Biochemist: The target is a RelE/ParE family toxin from Bacteroidota, the toxin half of a toxin-antitoxin pair, and the binder is a nanobody. I'll set out both chains before asking about changes.
Target sequence: MANSTSFTSTLSSRAQKEITQAWGWYEERQQGLGDRFVKEIIARIHKIEQSPDRHPTRYRYYKETPVPVFPFLIIYRINKRKRTVRIVSIFHTSLNPRKKY
Starting nanobody: QVQLVESGGGLVQPGGSLRLSCAASGFPFLLLTMYWVRQAPGKGPEWLSHMNGYSDDAKYTDSVKGRFTISRDNAKNTLYLQMNSLKPDDTAVYYCVARIFTEPPEYYWGQGTQVTVSS

Computed backbone of the complex, before any changes:
């Protein structure tokens, strides 16, 4: 949830499926582990919203940041005009990098 | 897919209390913004209250503020509505609604639970 001055985030269809699948997989292994995974993702998204673009002179197409503790990357794009962050993928680092997009 | 099941409705006298529950499944609960919505006979839906999964902030419409309390137990994937000081005007079907932050936003509704406030 965003206030009037912050960026808001949305999940792509792909990111939604990836989170749900990973969450389910972790919960099957250990109760609460999937929730921990989701908590790390939420915390990282909030940090993205607070400092969405560290290059003040230009707009970037894709950005990546690791999910702490878990072997995933958050792949995202910034729209500075609309003040939105689009979460493109929650990508497992062991997968082929060519499949990021 | 998000599935929502409400319970706890019933018949209660004016001034009484009820606690509604909504069990969620099929999606990480922490990523859901949860709402309570009611619809009285012959009226449109009225948004009552909501909370997201990552802050303790709850929002309320004026008609229920001070009487109703929304809460969630993320460990049990359950949303609650504590309703106190019930009035006949609170008679409605109460729905649990979940929002996923997609573009456009996706909303998922439960089946509803009837609350009747009558002498």
């Amino acid at each position: 949830m965003a206030n009037s001055t912050s960026f808001t985030s949305t999940l792509s269809s792909r990111a939604q499926k990836e989170i749900t699948q990973a969450w389910g997989w972790y919960e099957e292994r250990q109760q609460g582990l999937g929730d921990r995974f989701v908590k790390e993702i939420i915390a990282r998204i909030h940090k993205i919203e607070q400092s969405p673009d560290r290059h003040p002179t230009r707009y970037r197409y894709y950005k990546e940041t690791p999910v702490p503790v878990f072997p995933f990357l958050i792949i995202y794009r910034i729209n500075k005009r609309k003040r939105t962050v689009r979460i493109v993928s929650i990508f497992h680092t062991s997968l082929n990098p060519r499949k990021k997009y | 897919q998000v599935q929502l099941v409400e319970s706890g409705g019933g018949l209660v006298q004016p001034g009484g209390s009820l606690r509604l529950s909504c069990a969620a499944s099929g999606f990480p609960f922490l990523l859901l913004t949860m709402y309570w919505v009611r619809q009285a006979p012959g009226k449109g839906p009225e948004w009552l209250s909501h909370m997201n999964g990552y802050s303790d902030d709850a929002k309320y419409t004026d008609s229920v503020k001070g009487r109703f309390t929304i809460s969630r137990d993320n460990a049990k994937n359950t949303l609650y509505l504590q309703m106190n000081s019930l009035k006949p005007d609170d008679t409605a079907v109460y729905y649990c609604v979940a929002r996923i932050f997609t573009e456009p936003p996706e909303y998922y509704w439960g089946q509803g639970t009837q609350v009747t406030v009558s002498s």
How does the starting design sit?

Structural biologist: All of its poses and binding outcomes are computed; nothing here has been measured in a laboratory. In the model, the binder's CDR1 lies over two target helices. Its F27 rests on the target's Q16, P28 on W23 and V38, L30 on D35, V38 and K39, and L31 on I19, V38 and I42. From CDR2, Y54 reaches M1, I42 and H46, with a hydrogen bond to the backbone of M1. CDR3 runs along a target strand: the backbone of F101 pairs with that of L11, E103 lies against T10, and I100 meets Q16.

Biochemist: Start with E103D in CDR3. The glutamate touches the target's T10, and aspartate keeps the charge on a shorter side chain. What happens?

Structural biologist: The E103D variant is expected to be a stronger binder, so it becomes the working design. D103 still lies against T10, so the contact list doesn't explain the gain. Perhaps the shorter acid simply fits more easily beside the strand.

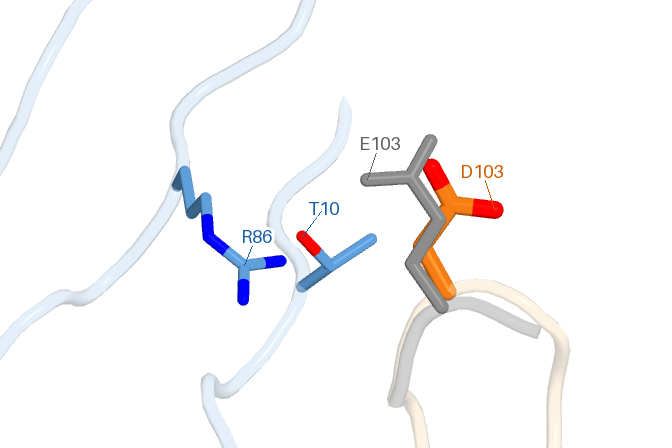
Close-up of E103D, with the old side chain in gray, the new one in orange and the target's T10 and R86 in blue. Throughout, dashed lines are the polar contacts of just the one model drawn; some don't hold up in repeat predictions, and the text doesn't count them.

Biochemist: Next door is F101, whose ring packs against the target's S9, T10 and L11 while its backbone pairs with L11. What does F101L do?

Structural biologist: The modelled interface deteriorates, and the working design stays as it was. L101 keeps the backbone pairing with L11 but loses the side-chain packing on all three residues. Leucine is oily too, but it is smaller and has no flat ring, which probably leaves this stretch less well covered.

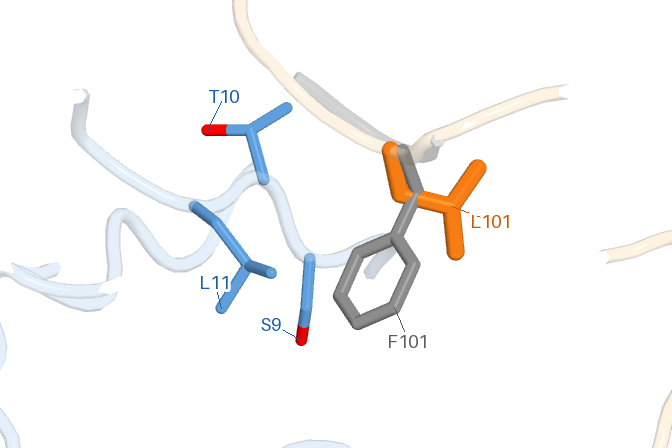
Close-up of F101L beside the target's S9, T10 and L11.

Biochemist: Now a double change further along CDR3, P105D/E106Y. What were those two residues doing?

Structural biologist: Very little: P105 has no steady contact with the target, and E106 only grazes Q16. The calculation nevertheless favors the pair, which is carried forward. Neither D105 nor Y106 holds a steady contact of its own. The differences are nearby: F101 now reaches I45 but gives up T10 and its backbone pairing with L11, while T102 trades packing on L11 for a hydrogen bond to the backbone of S9. The effect may be an indirect one on the loop, and the two changes can't be credited separately.

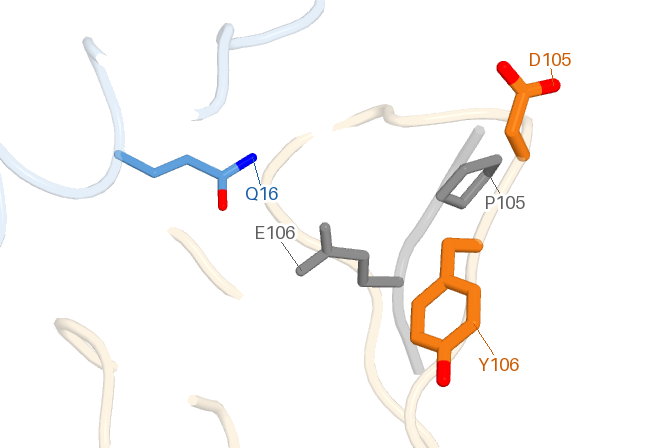
Close-up of P105D/E106Y, with the target's Q16.

Biochemist: P28T/Y54F touches two loops at once. In the working design P28 sits against the target's T20, W23 and V38, and Y54 against I42 and H46. How does the variant fare?

Structural biologist: It is expected to be a much weaker binder, and it is set aside. The whole pose shifts. T28 now makes hydrogen bonds to Q16 through both its backbone and its side chain, and F54 lands on D35 and K39. L30 moves onto W23 and loses D35 and K39. New hydrogen bonds evidently don't make up for the change. One plausible reason is that polar threonine is a poorer match than proline for the greasy surface of W23 and V38, though Y54F may share the blame.

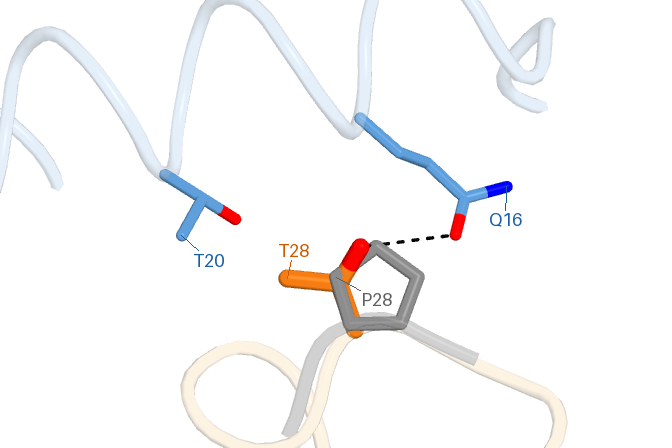
Close-up of P28T, with the old binder laid onto the new pose, near the target's Q16 and T20.

Biochemist: L30E/F101W, then. L30 packs on the target's D35, V38 and K39, and F101 now packs on S9 and I45. Glutamate could pair with that lysine, and tryptophan is a bigger ring.

Structural biologist: Both of those things show up in the model, yet the variant is predicted to destabilize the complex badly, and the working design stands. E30 forms a salt bridge with K39, and W101 spreads over L11, I42, I45 and H46 with hydrogen bonds to S9. The likely cost is at position 30, where an acid gives up the contact with V38 and sits near the like-charged D35. Still, the two changes came together, so the tryptophan isn't cleared.

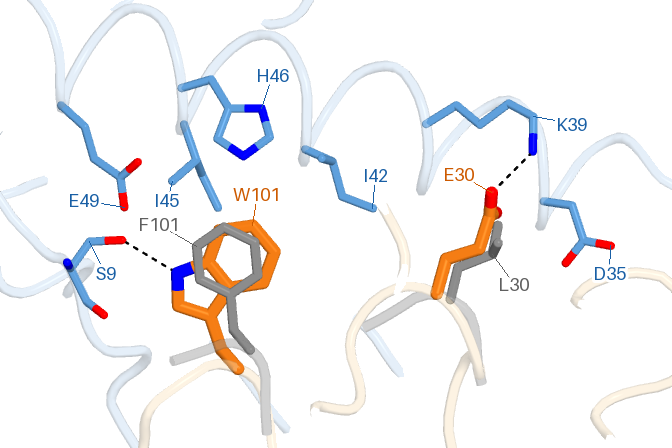
Close-up of L30E/F101W, with the target's S9, D35, K39, I42, I45, H46 and E49.

Biochemist: Back to the other pair of positions with P28L/Y54D. P28 still touches T20, W23 and V38, and Y54 still touches I42 and H46.

Structural biologist: This one comes out about level with the working design, so it isn't adopted. L28 packs on I19 and W23, while D54 has no steady contact. F101 picks up H46, T102 gains packing on T8 and a hydrogen bond to E49, and I100 lets go of Q16. Leucine is as nonpolar as proline, which may be why the CDR1 patch tolerates it, but a gain at one position could be hiding a loss at the other.

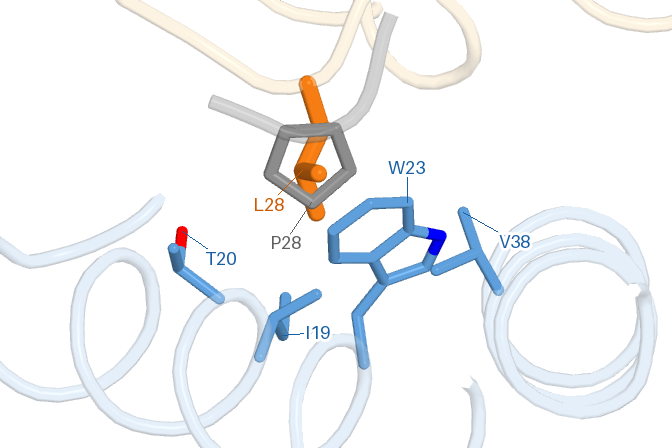
Close-up of P28L, with the target's I19, T20, W23 and V38.

Biochemist: Position 103 again, this time D103Y. The aspartate only grazes the target's T10. Does a large aromatic residue do more there?

Structural biologist: The calculation strongly disfavors it, and D103 stays. Y103 finds no steady contact, and its neighbor F101 loses its packing on S9. Tyrosine is much bulkier than either acid tried here and carries no charge, so crowding beside the strand is a reasonable guess.

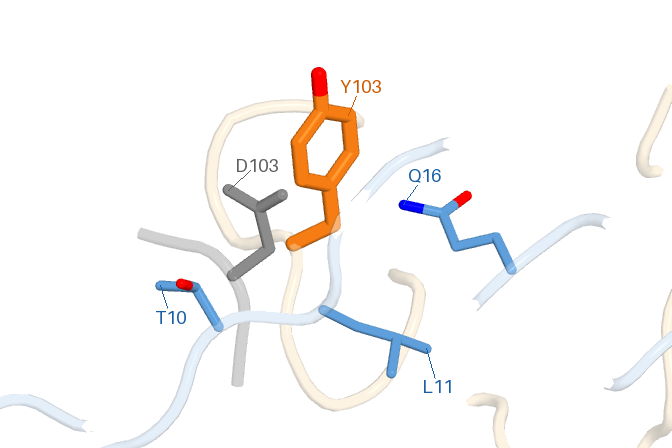
Close-up of D103Y, with the target's T10, L11 and Q16.

Biochemist: S55G is in CDR2, beside Y54. Does S55 touch the target at all?

Structural biologist: Not steadily, and neither does G55. Even so, the variant is expected to be a weaker binder, and the serine is kept. The contacts don't account for the drop. Glycine is the most flexible residue, so a looser loop next to Y54 is possible.

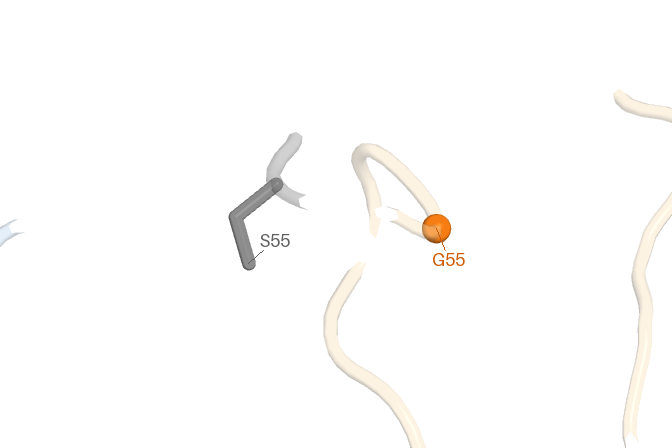
Close-up of S55G, with the old binder laid onto the new pose and no target residue close enough to be drawn.

Biochemist: P28F alone puts a large ring where the proline meets the target's T20, W23 and V38.

Structural biologist: The modelled interface deteriorates sharply, so P28 remains. F28 keeps T20 and W23 but not V38. Around it, L30 loses K39 and I100 loses Q16, although F101 gains H46. Phenylalanine is certainly oily enough, so its size is the likelier problem.

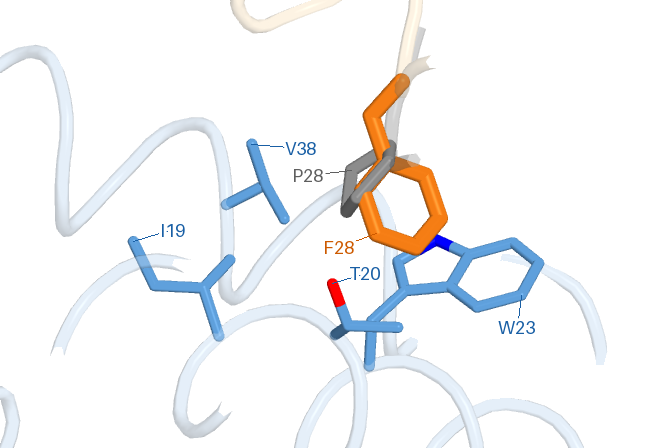
Close-up of P28F, with the target's I19, T20, W23 and V38.

Biochemist: P28N/Y54V pairs a polar residue at 28 with a small oily one at 54. The old contacts are the same as before: T20, W23 and V38 for P28, I42 and H46 for Y54.

Structural biologist: This variant, too, is predicted to be a far weaker binder and is dropped. The pose shifts again. N28 makes hydrogen bonds to T20 and to the backbone of Q16, V54 moves onto D35, V38 and K39, and L30 swaps D35 and K39 for W23. As with threonine, the polar side chain finds polar partners but gives up the packing on W23 and V38, which probably matters more. Y54V may contribute.

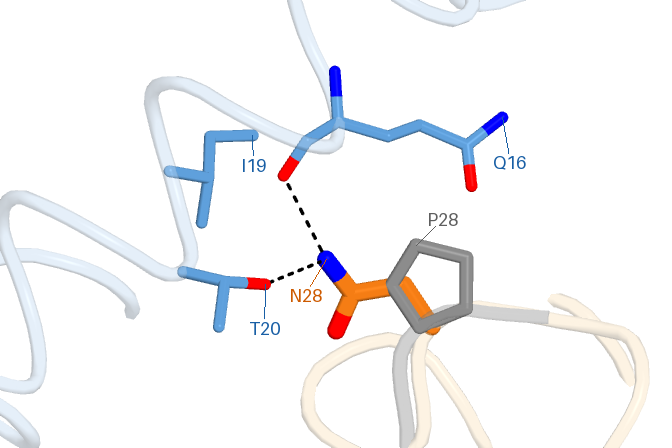
Close-up of P28N, with the old binder laid onto the new pose, near the target's Q16, I19 and T20.

Biochemist: What about F101D? The phenylalanine packs on the target's S9 and I45.

Structural biologist: That change is predicted to destabilize the complex severely, and F101 is retained. The model can't place the variant reliably, so it offers no contacts worth reading. A charged side chain in place of a ring beside I45 is a poor chemical match, which fits the result.

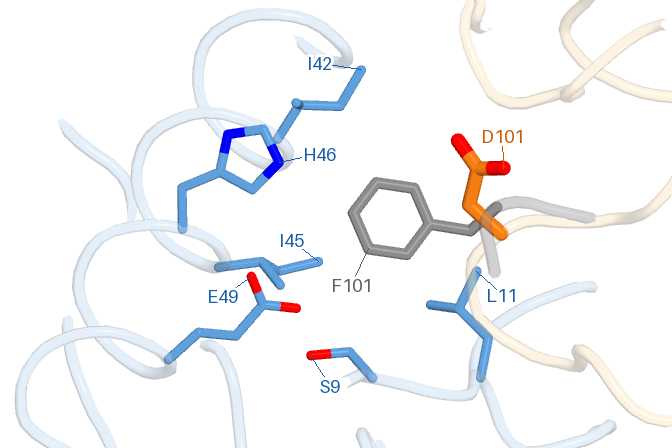
Close-up of F101D, with the variant laid onto the earlier design's pose, near the target's S9, L11, I42, I45, H46 and E49.

Biochemist: Now F27I, at the start of CDR1, where the phenylalanine rests on the target's Q16.

Structural biologist: The F27I variant is favored by the calculation and becomes the new working design. I27 still packs on Q16. Elsewhere, Y54 gains a hydrogen bond to H46, I100 reaches L11 and F101 reaches H46. Isoleucine is smaller than phenylalanine but still oily, so it may let the neighboring loops settle closer while keeping its own contact.

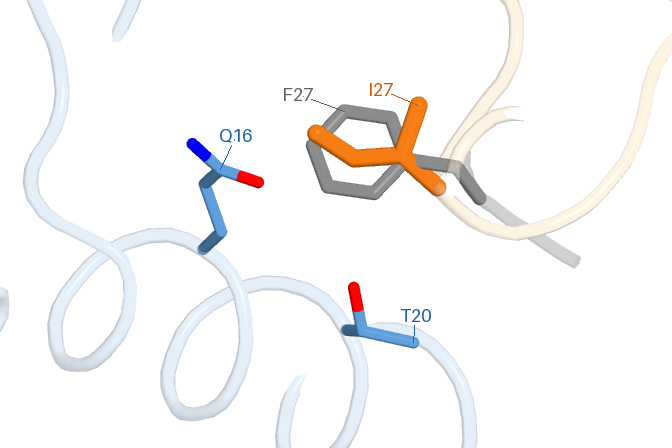
Close-up of F27I, with the target's Q16 and T20.

Biochemist: L30D/P104T comes next. L30 packs on D35, V38 and K39, and P104 packs on T8 of the target strand.

Structural biologist: It is expected to be a much weaker binder, so neither change is kept. D30 only brushes D35, V38, K39 and I42, T104 has no steady contact, and Y54 loses its hydrogen bond to H46. A short acid can't cover V38 as leucine does, and it again sits near D35. How much P104T adds is unknown.

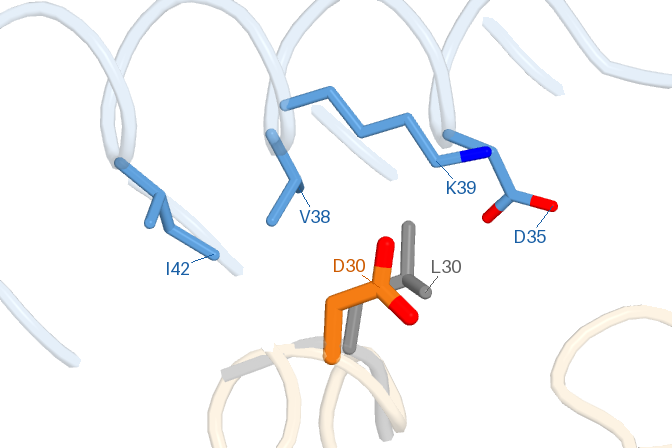
Close-up of L30D, with the target's D35, V38, K39 and I42.

Biochemist: P28F returns, now with I27 beside it instead of F27. Does the smaller neighbor make room? P28 still covers T20, W23 and V38.

Structural biologist: Apparently not. The variant is again strongly disfavored, and P28 holds its place. This time the model gives no trustworthy placement at all. The ring looks too large for this spot with either neighbor.

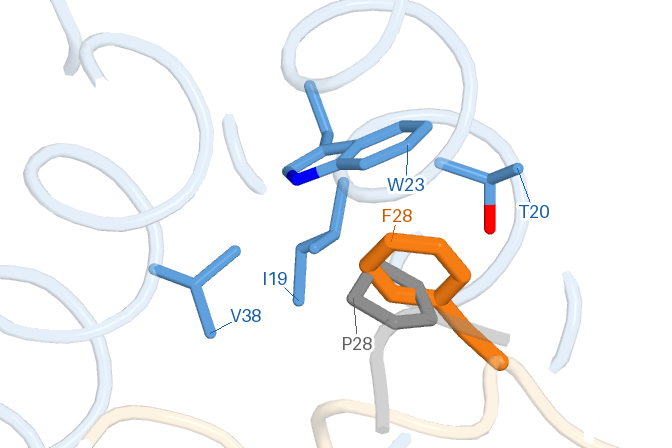
Close-up of P28F in the design carrying I27, with the target's I19, T20, W23 and V38.

Biochemist: Y108L is near the end of CDR3, where the tyrosine just grazes the target's Q16.

Structural biologist: The modelled interface deteriorates, and Y108 stays. L108 has no steady contact. L31 gains L11, but I100 loses it, and T102 loses both T8 and its hydrogen bond to E49. Since Y108 hardly meets the target, it more likely helps by supporting the loop, something a smaller side chain without a ring may do less well.

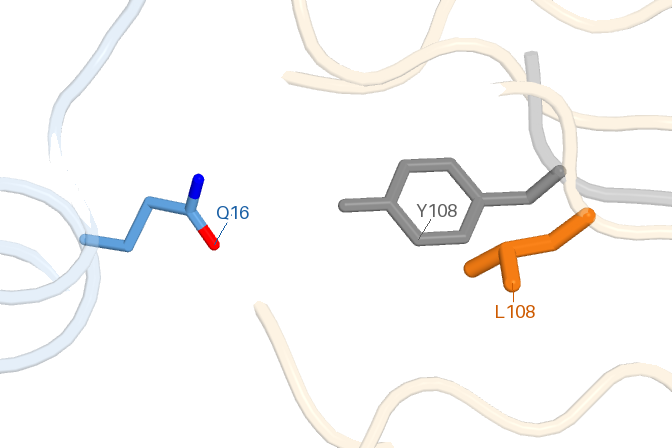
Close-up of Y108L, with the target's Q16.

Biochemist: L30F keeps position 30 oily but makes it larger and aromatic. The leucine touches D35, V38 and K39.

Structural biologist: The calculation puts this variant far below the working design, so L30 is kept. F30 holds on to D35 and K39 but loses V38. The charge is not the issue here, so the bulk of the ring is the probable one.

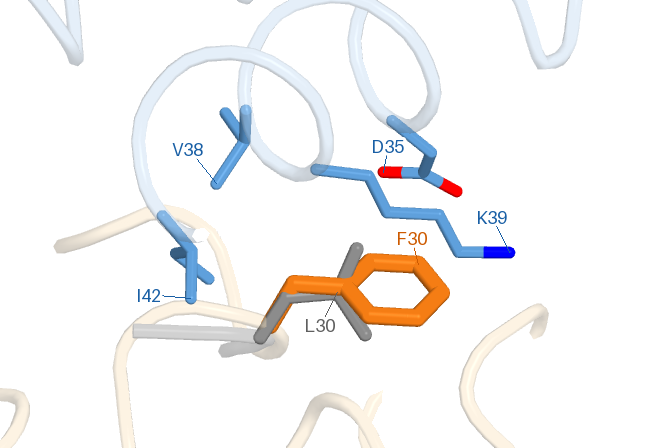
Close-up of L30F, with the target's D35, V38, K39 and I42.

Biochemist: I27T/I100H makes two oily positions more polar. I27 packs on Q16, and I100 on L11 and Q16.

Structural biologist: The complex is predicted to be heavily destabilized, and both isoleucines remain. No reliable pose emerges, so there are no new contacts to weigh. Losing oily surface at two neighboring points of contact is the simplest explanation, but the pair doesn't show which loss matters more.

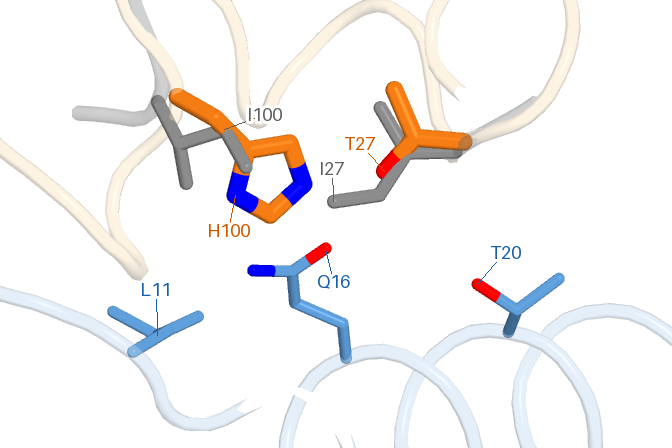
Close-up of I27T/I100H, with the variant laid onto the earlier design's pose, near the target's L11, Q16 and T20.

Biochemist: I100R changes that second position alone. The isoleucine's contacts are again L11 and Q16.

Structural biologist: It is expected to be a far weaker binder, and I100 stays. Here, too, the model finds no dependable placement. A long, charged side chain is a poor partner for L11, which likely explains much of the loss.

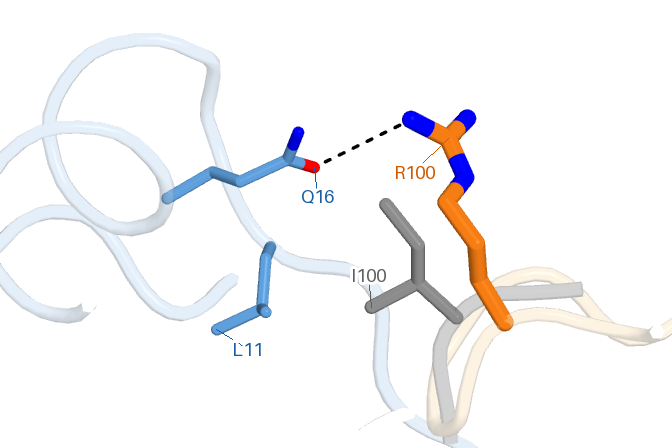
Close-up of I100R, with the target's L11 and Q16.

Biochemist: Where does that leave the working design?

Structural biologist: The best design overall is the one with F27I, E103D, P105D and E106Y together. It is predicted to bind far more strongly than the starting design, with a confidently modelled interface.
Final nanobody: QVQLVESGGGLVQPGGSLRLSCAASGIPFLLLTMYWVRQAPGKGPEWLSHMNGYSDDAKYTDSVKGRFTISRDNAKNTLYLQMNSLKPDDTAVYYCVARIFTDPDYYYWGQGTQVTVSS

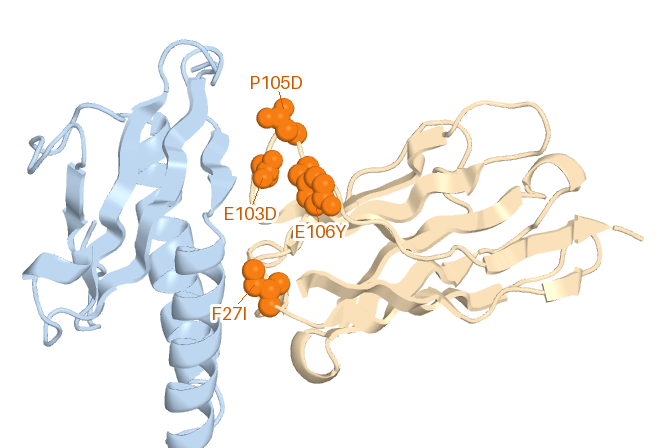
The whole final complex, with the target in pale blue, the binder in pale orange and the side chains that differ from the start as orange spheres.

Biochemist: So what does this target want from a binder?

Structural biologist: The predictions favor a compact, oily CDR1 over the two helices. Position 28 wants a modest nonpolar side chain against W23 and V38: proline serves, leucine may be tolerated, phenylalanine fails in both settings, and the polar choices fail in company with changes at 54. Position 30 wants leucine over V38, between D35 and K39. Phenylalanine alone is disfavored there, and both acids do badly, though each came with a second change. Position 27 prefers isoleucine to phenylalanine on Q16, and L31, never varied, covers I19, V38 and I42.

Biochemist: And CDR3 and CDR2?

Structural biologist: In CDR3, position 100 wants an oily side chain against L11 and Q16, and arginine is clearly disfavored. Position 101 wants a phenylalanine ring, which in the final model packs on I42, I45 and H46. Leucine is weaker and aspartate much worse, while tryptophan was never tested alone. Position 103 suits a short acid beside T10, not a bulky tyrosine. T102 and P104 also hold the strand in the final model, but T102 was never changed and P104 only alongside L30D. Positions 105, 106 and 108 matter despite little or no contact, so a residue that doesn't touch the target isn't automatically free to change, and S55 teaches the same. Y54 packs on I42 and H46 and bonds to H46, but it was only ever changed together with P28, so its own worth is unsettled. Above all, avoid buying a hydrogen bond or salt bridge at the price of the oily packing: in these predictions, that trade never pays.